The target is the flagellar transcriptional regulator FlhC from Cupriavidus.

Target sequence: MDVHDIAGTAVAGSPAPVPRARPPRPGKSMLQDVEQIRLAIEMIGLGARLQVLESEVSLPRVRLIRLYKELCGVSPPKGMLPFSTDWFVSWRPNAHASMLLGAYRFMTSRGSLDGIRAVLSSYRMYREQLCATGEASQLSFTRAWTLVRFYERGMLRLARCRDCRGEYVVQADDARHRYVCGLCLPPARAGKGRKPAPAALAG

Starting nanobody, numbered sequentially along its chain: QVQLVESGGGLVQPGRSLRLSCAASGYTYSLDAAAWYRQAPGKQRELVASIDSSDKTNYADSVKGRFTISRDNGKNTVYLQMNSLKPEDTAVYYCNVNLTGYWGQGTQVTVSS

Computed backbone of the complex, before any changes:
């Protein structure tokens, strides 16, 4: 197998080296600082963890912690979310992850957004879709960011469901002959809990 | 400032081994997710190997059974053990940690007789 078999979902158009150096340089423009502070405020309001803030906002860590305390009244939580791909392929989180990546692909193609702005807009679209269906969110913002990054880094990919033709998240090394999503073939205990999210990603 | 520094590349004969290292200096978090990519001249960068926080590994088909990704958080370092090297493994190799946008300059691996 070569990369052509997965080029549309995994490593085609692999990330270019990211030019951003962190932390910010001394003497940075006040206008650039305002834009970064606004970005940080938006991300903190969505519940972003400090590591995600440091990855996306070009303010020094000390300023991010101070801003977080000013906004939330407490220090940022310590520790990191686990960077596990397996959580996104478990039945209920998988439906939500698939919705988010559908939104992300829409934002990066039709929406002409990229980077953290595409992630932010995708997360908002995901939340709006959940409100419309009454479903409780399975994805914190930090998990949504992680998911998009796993996708961009080729550690997760999308497969097309044989039955509904919707795209859903699978492990990048998933070599199944046939793909059927959890909405079309739910596990035996699916009726005991909350309904799976709708297949809004069906193309 | 965060820097990823890849090392351990070089010129080797087919069938030999190399061990690449990636040091994450200035980075204050543990290395929970890591990946190696490679880019040959005129080709797109491709994922070679990855490891997540649950130790789930993923390898490109062209390297399965020959390459092994690992990490040592005590040394803040990610490794790629490359055995049975082939000329088609010739590329610049890059690492990435914790899904960040930080990238190093890479390390050149050349496999040639």
């Amino acid at each position: 197998m070569d990369v052509h078999d997965i080029a549309g979902t995994a490593v085609a158009g692999s990330p270019a080296p990211v030019p951003r150096a962190r932390p910010p340089r001394p003497g940075k423009s006040m206008l650039q600082d305002v834009e970064q502070i606004r970005l940080a405020i938006e991300m903190i309001g969505l519940g972003a963890r400090l590591q995600v803030l440091e990855s996306e906002v070009s303010l020094p860590r000390v300023r991010l912690i101070r801003l977080y305390k000013e906004l939330c009244g407490v220090s940022p939580p310590k520790g990191m979310l686990p960077f596990s791909t397996d959580w996104f392929v478990s039945w209920r989180p998988n439906a939500h992850a698939s919705m988010l990546l559908g939104a992300y692909r829409f934002m990066t193609s039709r929406g002409s957004l990229d980077g953290i702005r595409a992630v932010l807009s995708s997360y908002r679209m995901y939340r709006e879709q959940l409100c419309a269906t009454g479903e409780a969110s399975q994805l914190s913002f930090t998990r949504a960011w992680t998911l998009v990054r796993f996708y961009e880094r080729g550690m997760l990919r999308l497969a097309r469901c044989r039955d509904c033709r919707g795209e859903y998240v699978v492990q990048a090394d998933d070599a199944r002959h046939r793909y059927v999503c959890g909405l079309c073939l739910p596990p035996a205990r699916a009726g005991k809990g909350r309904k799976p999210a709708p297949a809004a990603l069906a193309g | 400032q965060v820097q990823l520094v890849e090392s351990g590349g070089g010129l080797v004969q087919p069938g030999r081994s190399l061990r690449l290292s990636c040091a994450a200096s200035g980075y204050t978090y543990s290395l929970d997710a890591a990946a190696w990519y490679r880019q040959a001249p005129g080709k797109q960068r491709e994922l070679v190997a990855s490891i997540d926080s649950s130790d789930k590994t993923n390898y490109a088909d062209s390297v399965k059974g020959r390459f092994t990704i690992s990490r040592d958080n005590g040394k803040n370092t990610v490794y790629l053990q490359m055995n049975s090297l082939k000329p088609e493994d010739t590329a610049v190799y890059y690492c990435n940690v914790n899904l960040t946008g930080y990238w190093g300059q890479g390390t050149q691996v050349t496999v040639s007789s």

All structures and binding effects described here are computed, not measured.

The first candidate carries Leu31→Ile + Asn98→Asp. In the binder, Leu31 of CDR1 has no stable target contact, while Asn98 of CDR3 rests against target Phe83. The pair is predicted to decrease affinity, so the starting design remains the reference, the best design so far. No reliable binding pose emerges to show which mutation is responsible.

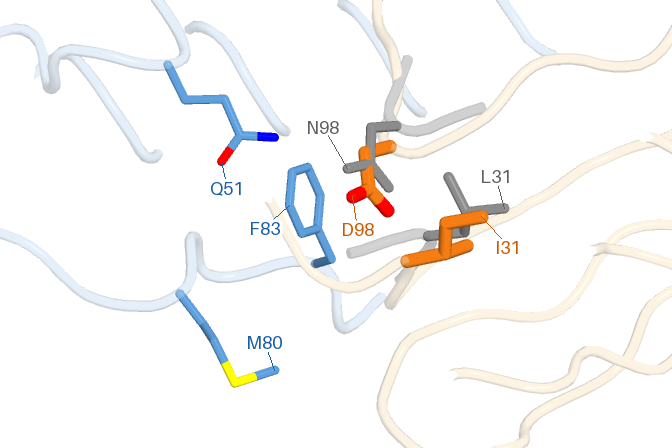
Leu31→Ile + Asn98→Asp, with old side chains in gray, new ones in orange, and target Gln51, Met80 and Phe83 in blue. The close-ups each come from a single predicted structure, whose polar contacts are dashed; the description keeps to bonds found in a majority of the models.

Asp32→Asn removes the charge from a CDR1 residue that also lies against target Phe83. Predicted binding is far weaker than for the reference. The candidate cannot be placed confidently on the target, leaving the cause unclear.

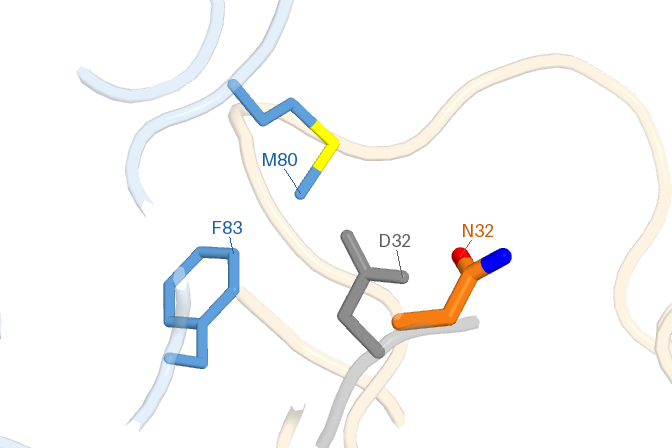
Asp32→Asn laid onto the reference pose, with target Met80 and Phe83.

Asn58→Arg + Gly101→Asn alters two loops: Asn58 in CDR2 touches target Asp173, and Gly101 in CDR3 grazes target Arg153. The predicted verdict is a large gain, and this candidate becomes the reference. Arg58 forms salt bridges with target Asp86 and Asp173 and contacts Gln171, while Asn101 hydrogen-bonds to target Arg153. The pose shifts, bringing binder Leu47 against target Met155 and binder Asp52 near the like charge of target Asp86. Pairing arginine with two carboxylates and adding a hydrogen bond could both help, but their contributions cannot be separated.

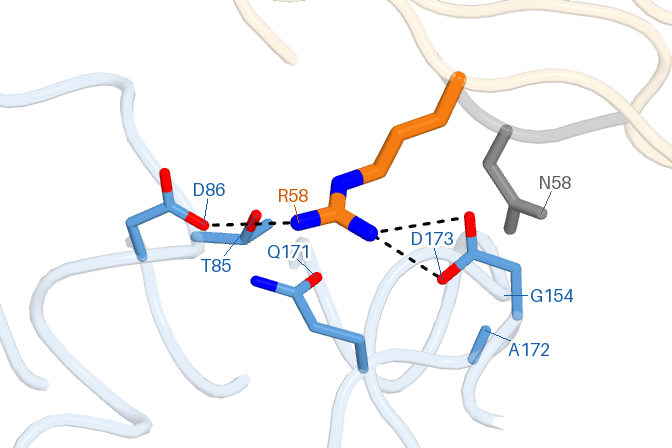
Asn58→Arg with target Asp86, Gln171, Asp173 and neighboring residues.

Asp32→Asn is now tried in the new reference, where Asp32 touches target Met80 and Phe83. The mutation sharply decreases predicted affinity. Asn32 keeps both contacts, so these do not explain the loss. Because the two side chains are similar in size, the negative charge may be what matters.

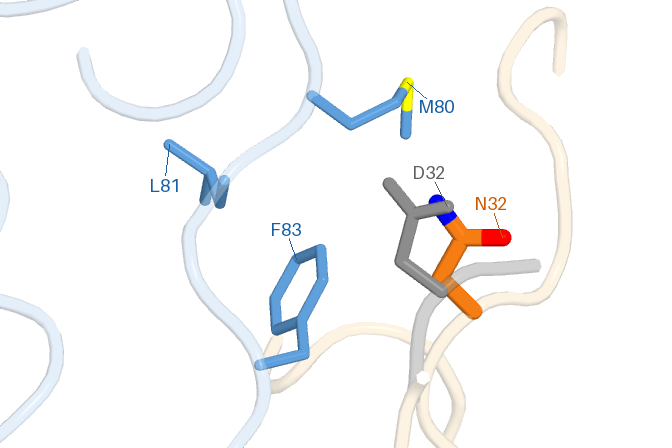
Asp32→Asn with target Met80, Leu81 and Phe83.

Tyr29→Gly removes a CDR1 side chain that lies against target Gln51 and Glu54 and hydrogen-bonds to Glu54 and Arg61. Modelled binding falls far below that of the reference. Gly29 makes no lasting contact, and binder Tyr27 loses its hydrogen bond to target Gln51. A new bond from binder Asp32 to the backbone of target Leu81 apparently cannot replace the tyrosine's hold on this helical surface.

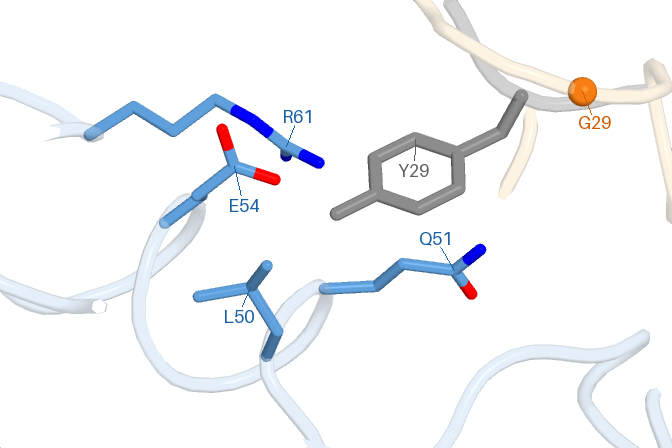
Tyr29→Gly with target Leu50, Gln51, Glu54 and Arg61.

Asn96→Tyr + Thr100→Asp changes two CDR3 residues that hydrogen-bond to target Arg153, Thr100 through its backbone. The computed verdict is a large loss. No dependable pose is found. A bulky ring or a new charge might disturb the loop around the arginine, but neither is tested alone.

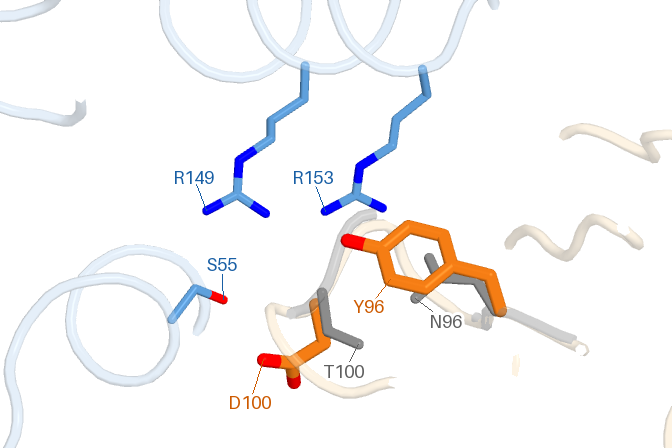
Asn96→Tyr + Thr100→Asp laid onto the reference pose, with target Ser55, Arg149 and Arg153.

The next candidate is Tyr29→Asn + Lys56→Asn. Tyr29 engages target Gln51, Glu54 and Arg61, and Lys56 in CDR2 forms a salt bridge with target Asp86. Binding is expected to be much weaker than for the reference. Asn29 only brushes target Gln51 and Glu54, and Asn56 offers Asp86 a hydrogen bond in place of the salt bridge. Shorter reach and lost charge may both contribute.

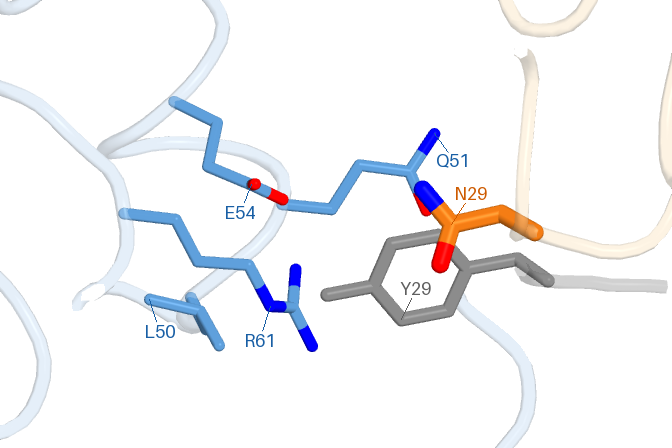
Tyr29→Asn with target Leu50, Gln51, Glu54 and Arg61.

Tyr29→Thr + Asn98→Val replaces the same tyrosine together with the CDR3 asparagine beside target Phe83. The predicted verdict is a heavy loss. Without a trustworthy pose there are no contacts to read, although the earlier glycine substitution suggests that losing Tyr29 could suffice.

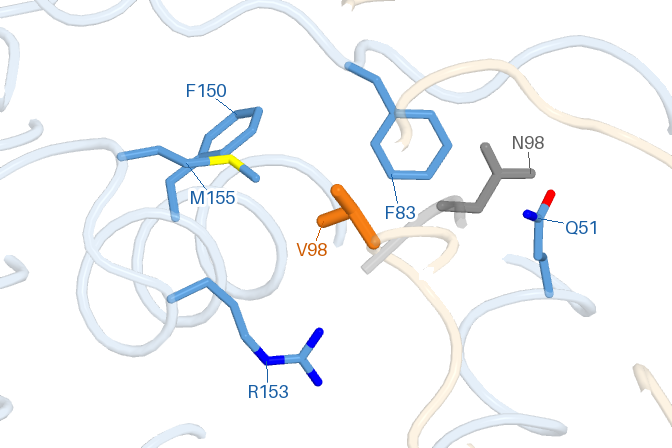
Asn98→Val laid onto the reference pose, with target Gln51, Phe83, Phe150, Arg153 and Met155.

Ala33→Leu enlarges a CDR1 side chain whose only partner is target Phe83. The mutation increases predicted affinity and is carried into the reference. Leu33 reaches target Phe150 and Met155 as well as Phe83, while binder Leu99 gives up its contact with Met155. Leucine probably fills a hydrophobic space that alanine leaves partly empty.

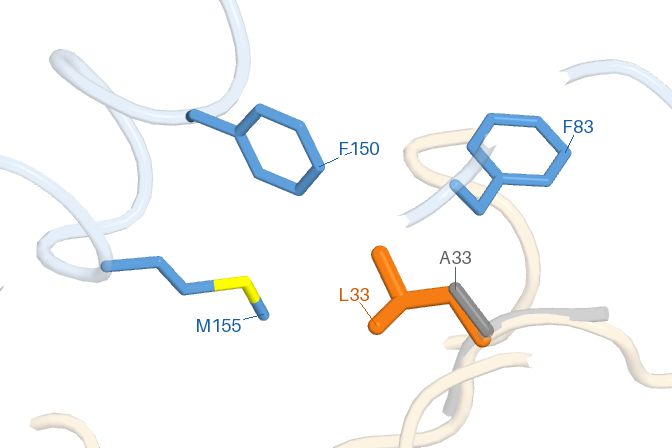
Ala33→Leu with target Phe83, Phe150 and Met155.

Tyr29→Phe + Tyr59→Ile removes the hydroxyl from the tyrosine bonded to target Glu54 and Arg61, and changes a CDR2 residue with no stable target contact. Computed binding is weaker than for the reference. Phe29 still lies against target Gln51 and Glu54 but loses both hydrogen bonds, while binder Arg58 gains one to target Gln171. The hydroxyl thus seems useful, though an effect of Ile59 cannot be excluded.

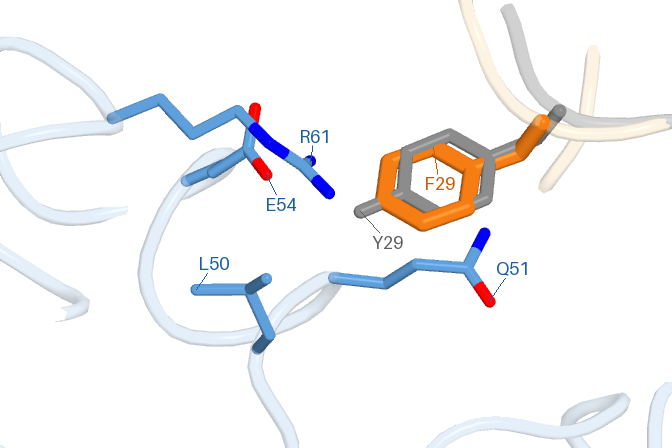
Tyr29→Phe with target Leu50, Gln51, Glu54 and Arg61.

Leu33→Asp puts a carboxylate where leucine meets target Phe83, Phe150 and Met155. The modelled verdict is a loss. Asp33 retains only the Phe83 contact, and the binder's framework Tyr37 loses its hydrogen bond to the backbone of target Arg153. A short, charged side chain is probably a poor match for this nonpolar cluster.

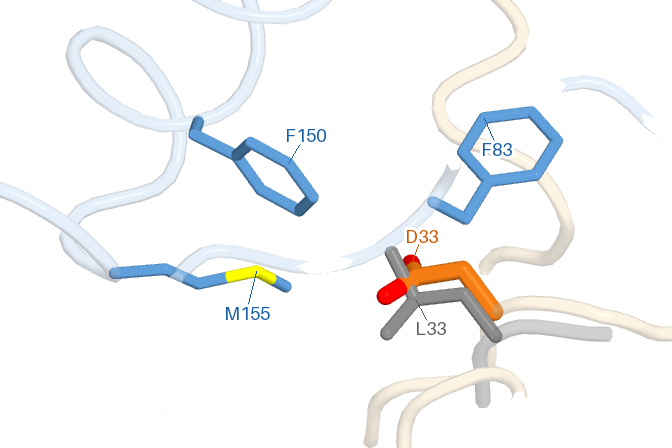
Leu33→Asp with target Phe83, Phe150 and Met155.

Asn98→Asp is next made alone, at the CDR3 position adjoining target Phe83. It leaves predicted affinity essentially unaltered and is not adopted. Asp98 keeps that contact and adds a hydrogen bond to target Gln51, perhaps offset by the cost of partly burying a charge. This casts suspicion on Leu31→Ile in the first candidate, although the reference has changed since then.

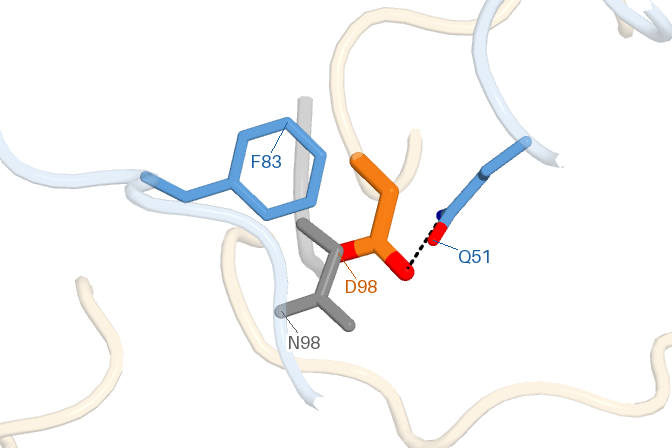
Asn98→Asp with target Gln51 and Phe83.

Tyr29→Gly + Arg58→Asn replaces the tyrosine bonded to target Glu54 and Arg61 and the arginine paired with target Asp86 and Asp173. Predicted binding strength is far lower than for the reference. Gly29 has no steady partner, and Asn58 touches target Asp173 without either salt bridge. The pose shifts, and binder Asn101 loses its bond to target Arg153. Since Tyr29→Gly is very costly alone, the share due to position 58 is uncertain.

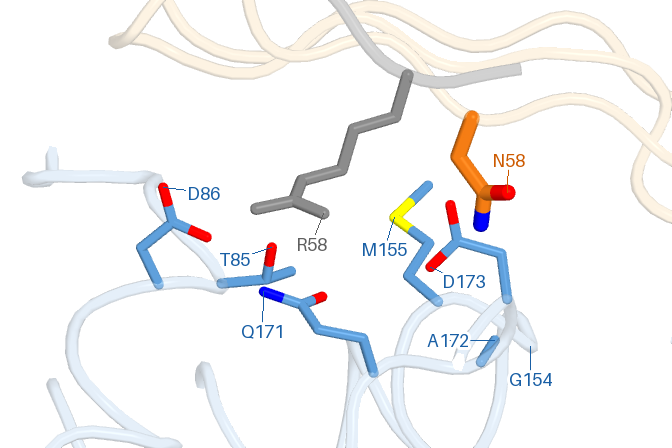
Arg58→Asn with target Asp86, Gln171, Asp173 and neighboring residues.

Ser50→Phe introduces a ring in CDR2, where serine scarcely reaches target Met155. The computed verdict is neutral, and the reference keeps serine. Phe50 settles against target Thr85 and Met155, but binder Tyr37 loses its bond to the backbone of target Arg153. The gains and losses may cancel.

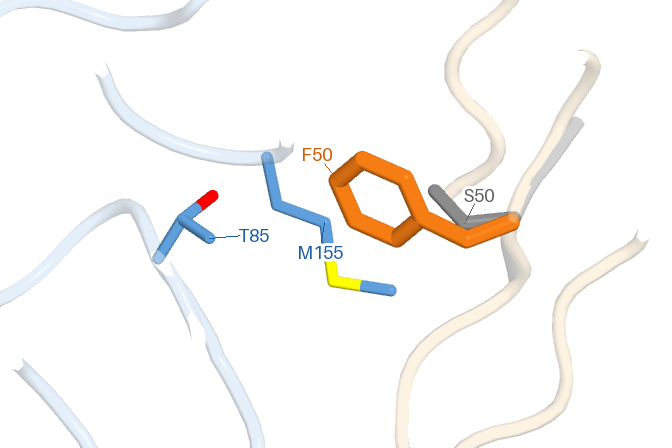
Ser50→Phe with target Thr85 and Met155.

Asp52→Gln neutralizes a CDR2 residue that hydrogen-bonds to target Ser84 and sits near the negative Asp86. The mutation is predicted to leave affinity about the same and is not retained. Gln52 keeps the Ser84 bond and adds bonds to target Thr85, including its backbone. The contacts do not explain why these bonds and the removal of a like charge bring no benefit.

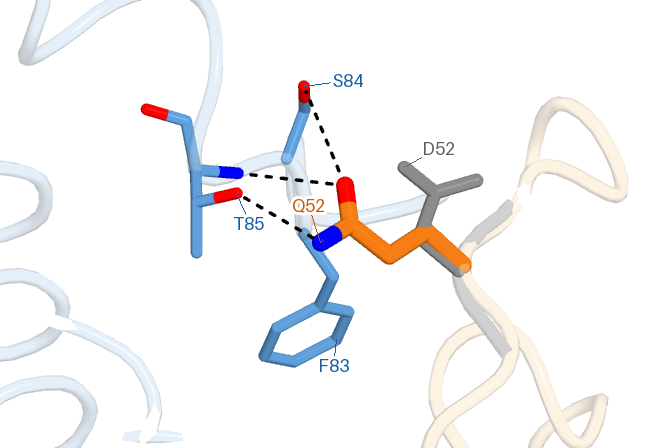
Asp52→Gln with target Phe83, Ser84 and Thr85.

The best design overall carries Ala33→Leu + Asn58→Arg + Gly101→Asn. Its interface is modelled with confidence, and it is predicted to bind far better than the starting nanobody.

Final sequence: QVQLVESGGGLVQPGRSLRLSCAASGYTYSLDLAAWYRQAPGKQRELVASIDSSDKTRYADSVKGRFTISRDNGKNTVYLQMNSLKPEDTAVYYCNVNLTNYWGQGTQVTVSS

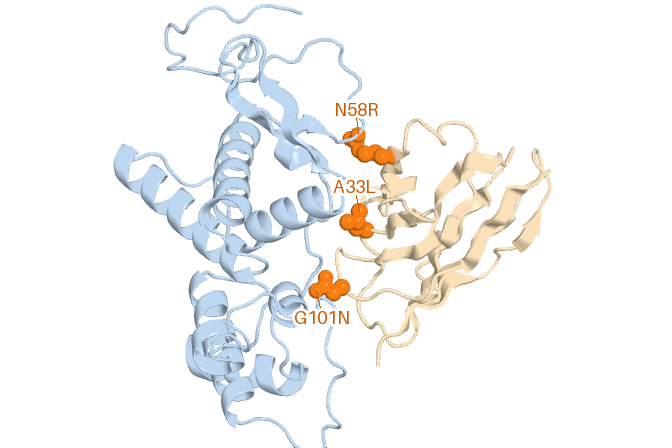
The whole final complex, with the target in pale blue, the binder in pale orange, and side chains that differ from the start as orange spheres.

Against FlhC, the predictions favor a hydrophobic center surrounded by matched polar groups. Binder Leu33 and Leu99 supply the nonpolar side chains, together covering target Phe83, Trp145, Phe150 and Met155. Positive residues at binder positions 56 and 58 appear to suit the acidic patch of target Asp86 and Asp173, while binder Tyr37, Asn96, Asn101 and the Thr100 backbone provide hydrogen bonds to target Arg153. The gain from Arg58 and Asn101 is established only for the pair.

In CDR1, the predictions favor tyrosine at 29, probably for both its ring and its hydroxyl, and aspartate over asparagine at 32. They disfavor shrinking residue 29, placing aspartate at 33, and combining Tyr96 with Asp100. Extra contacts at binder positions 50, 52 and 98 bring no clear predicted gain, so a new contact alone is not enough reason to keep a mutation.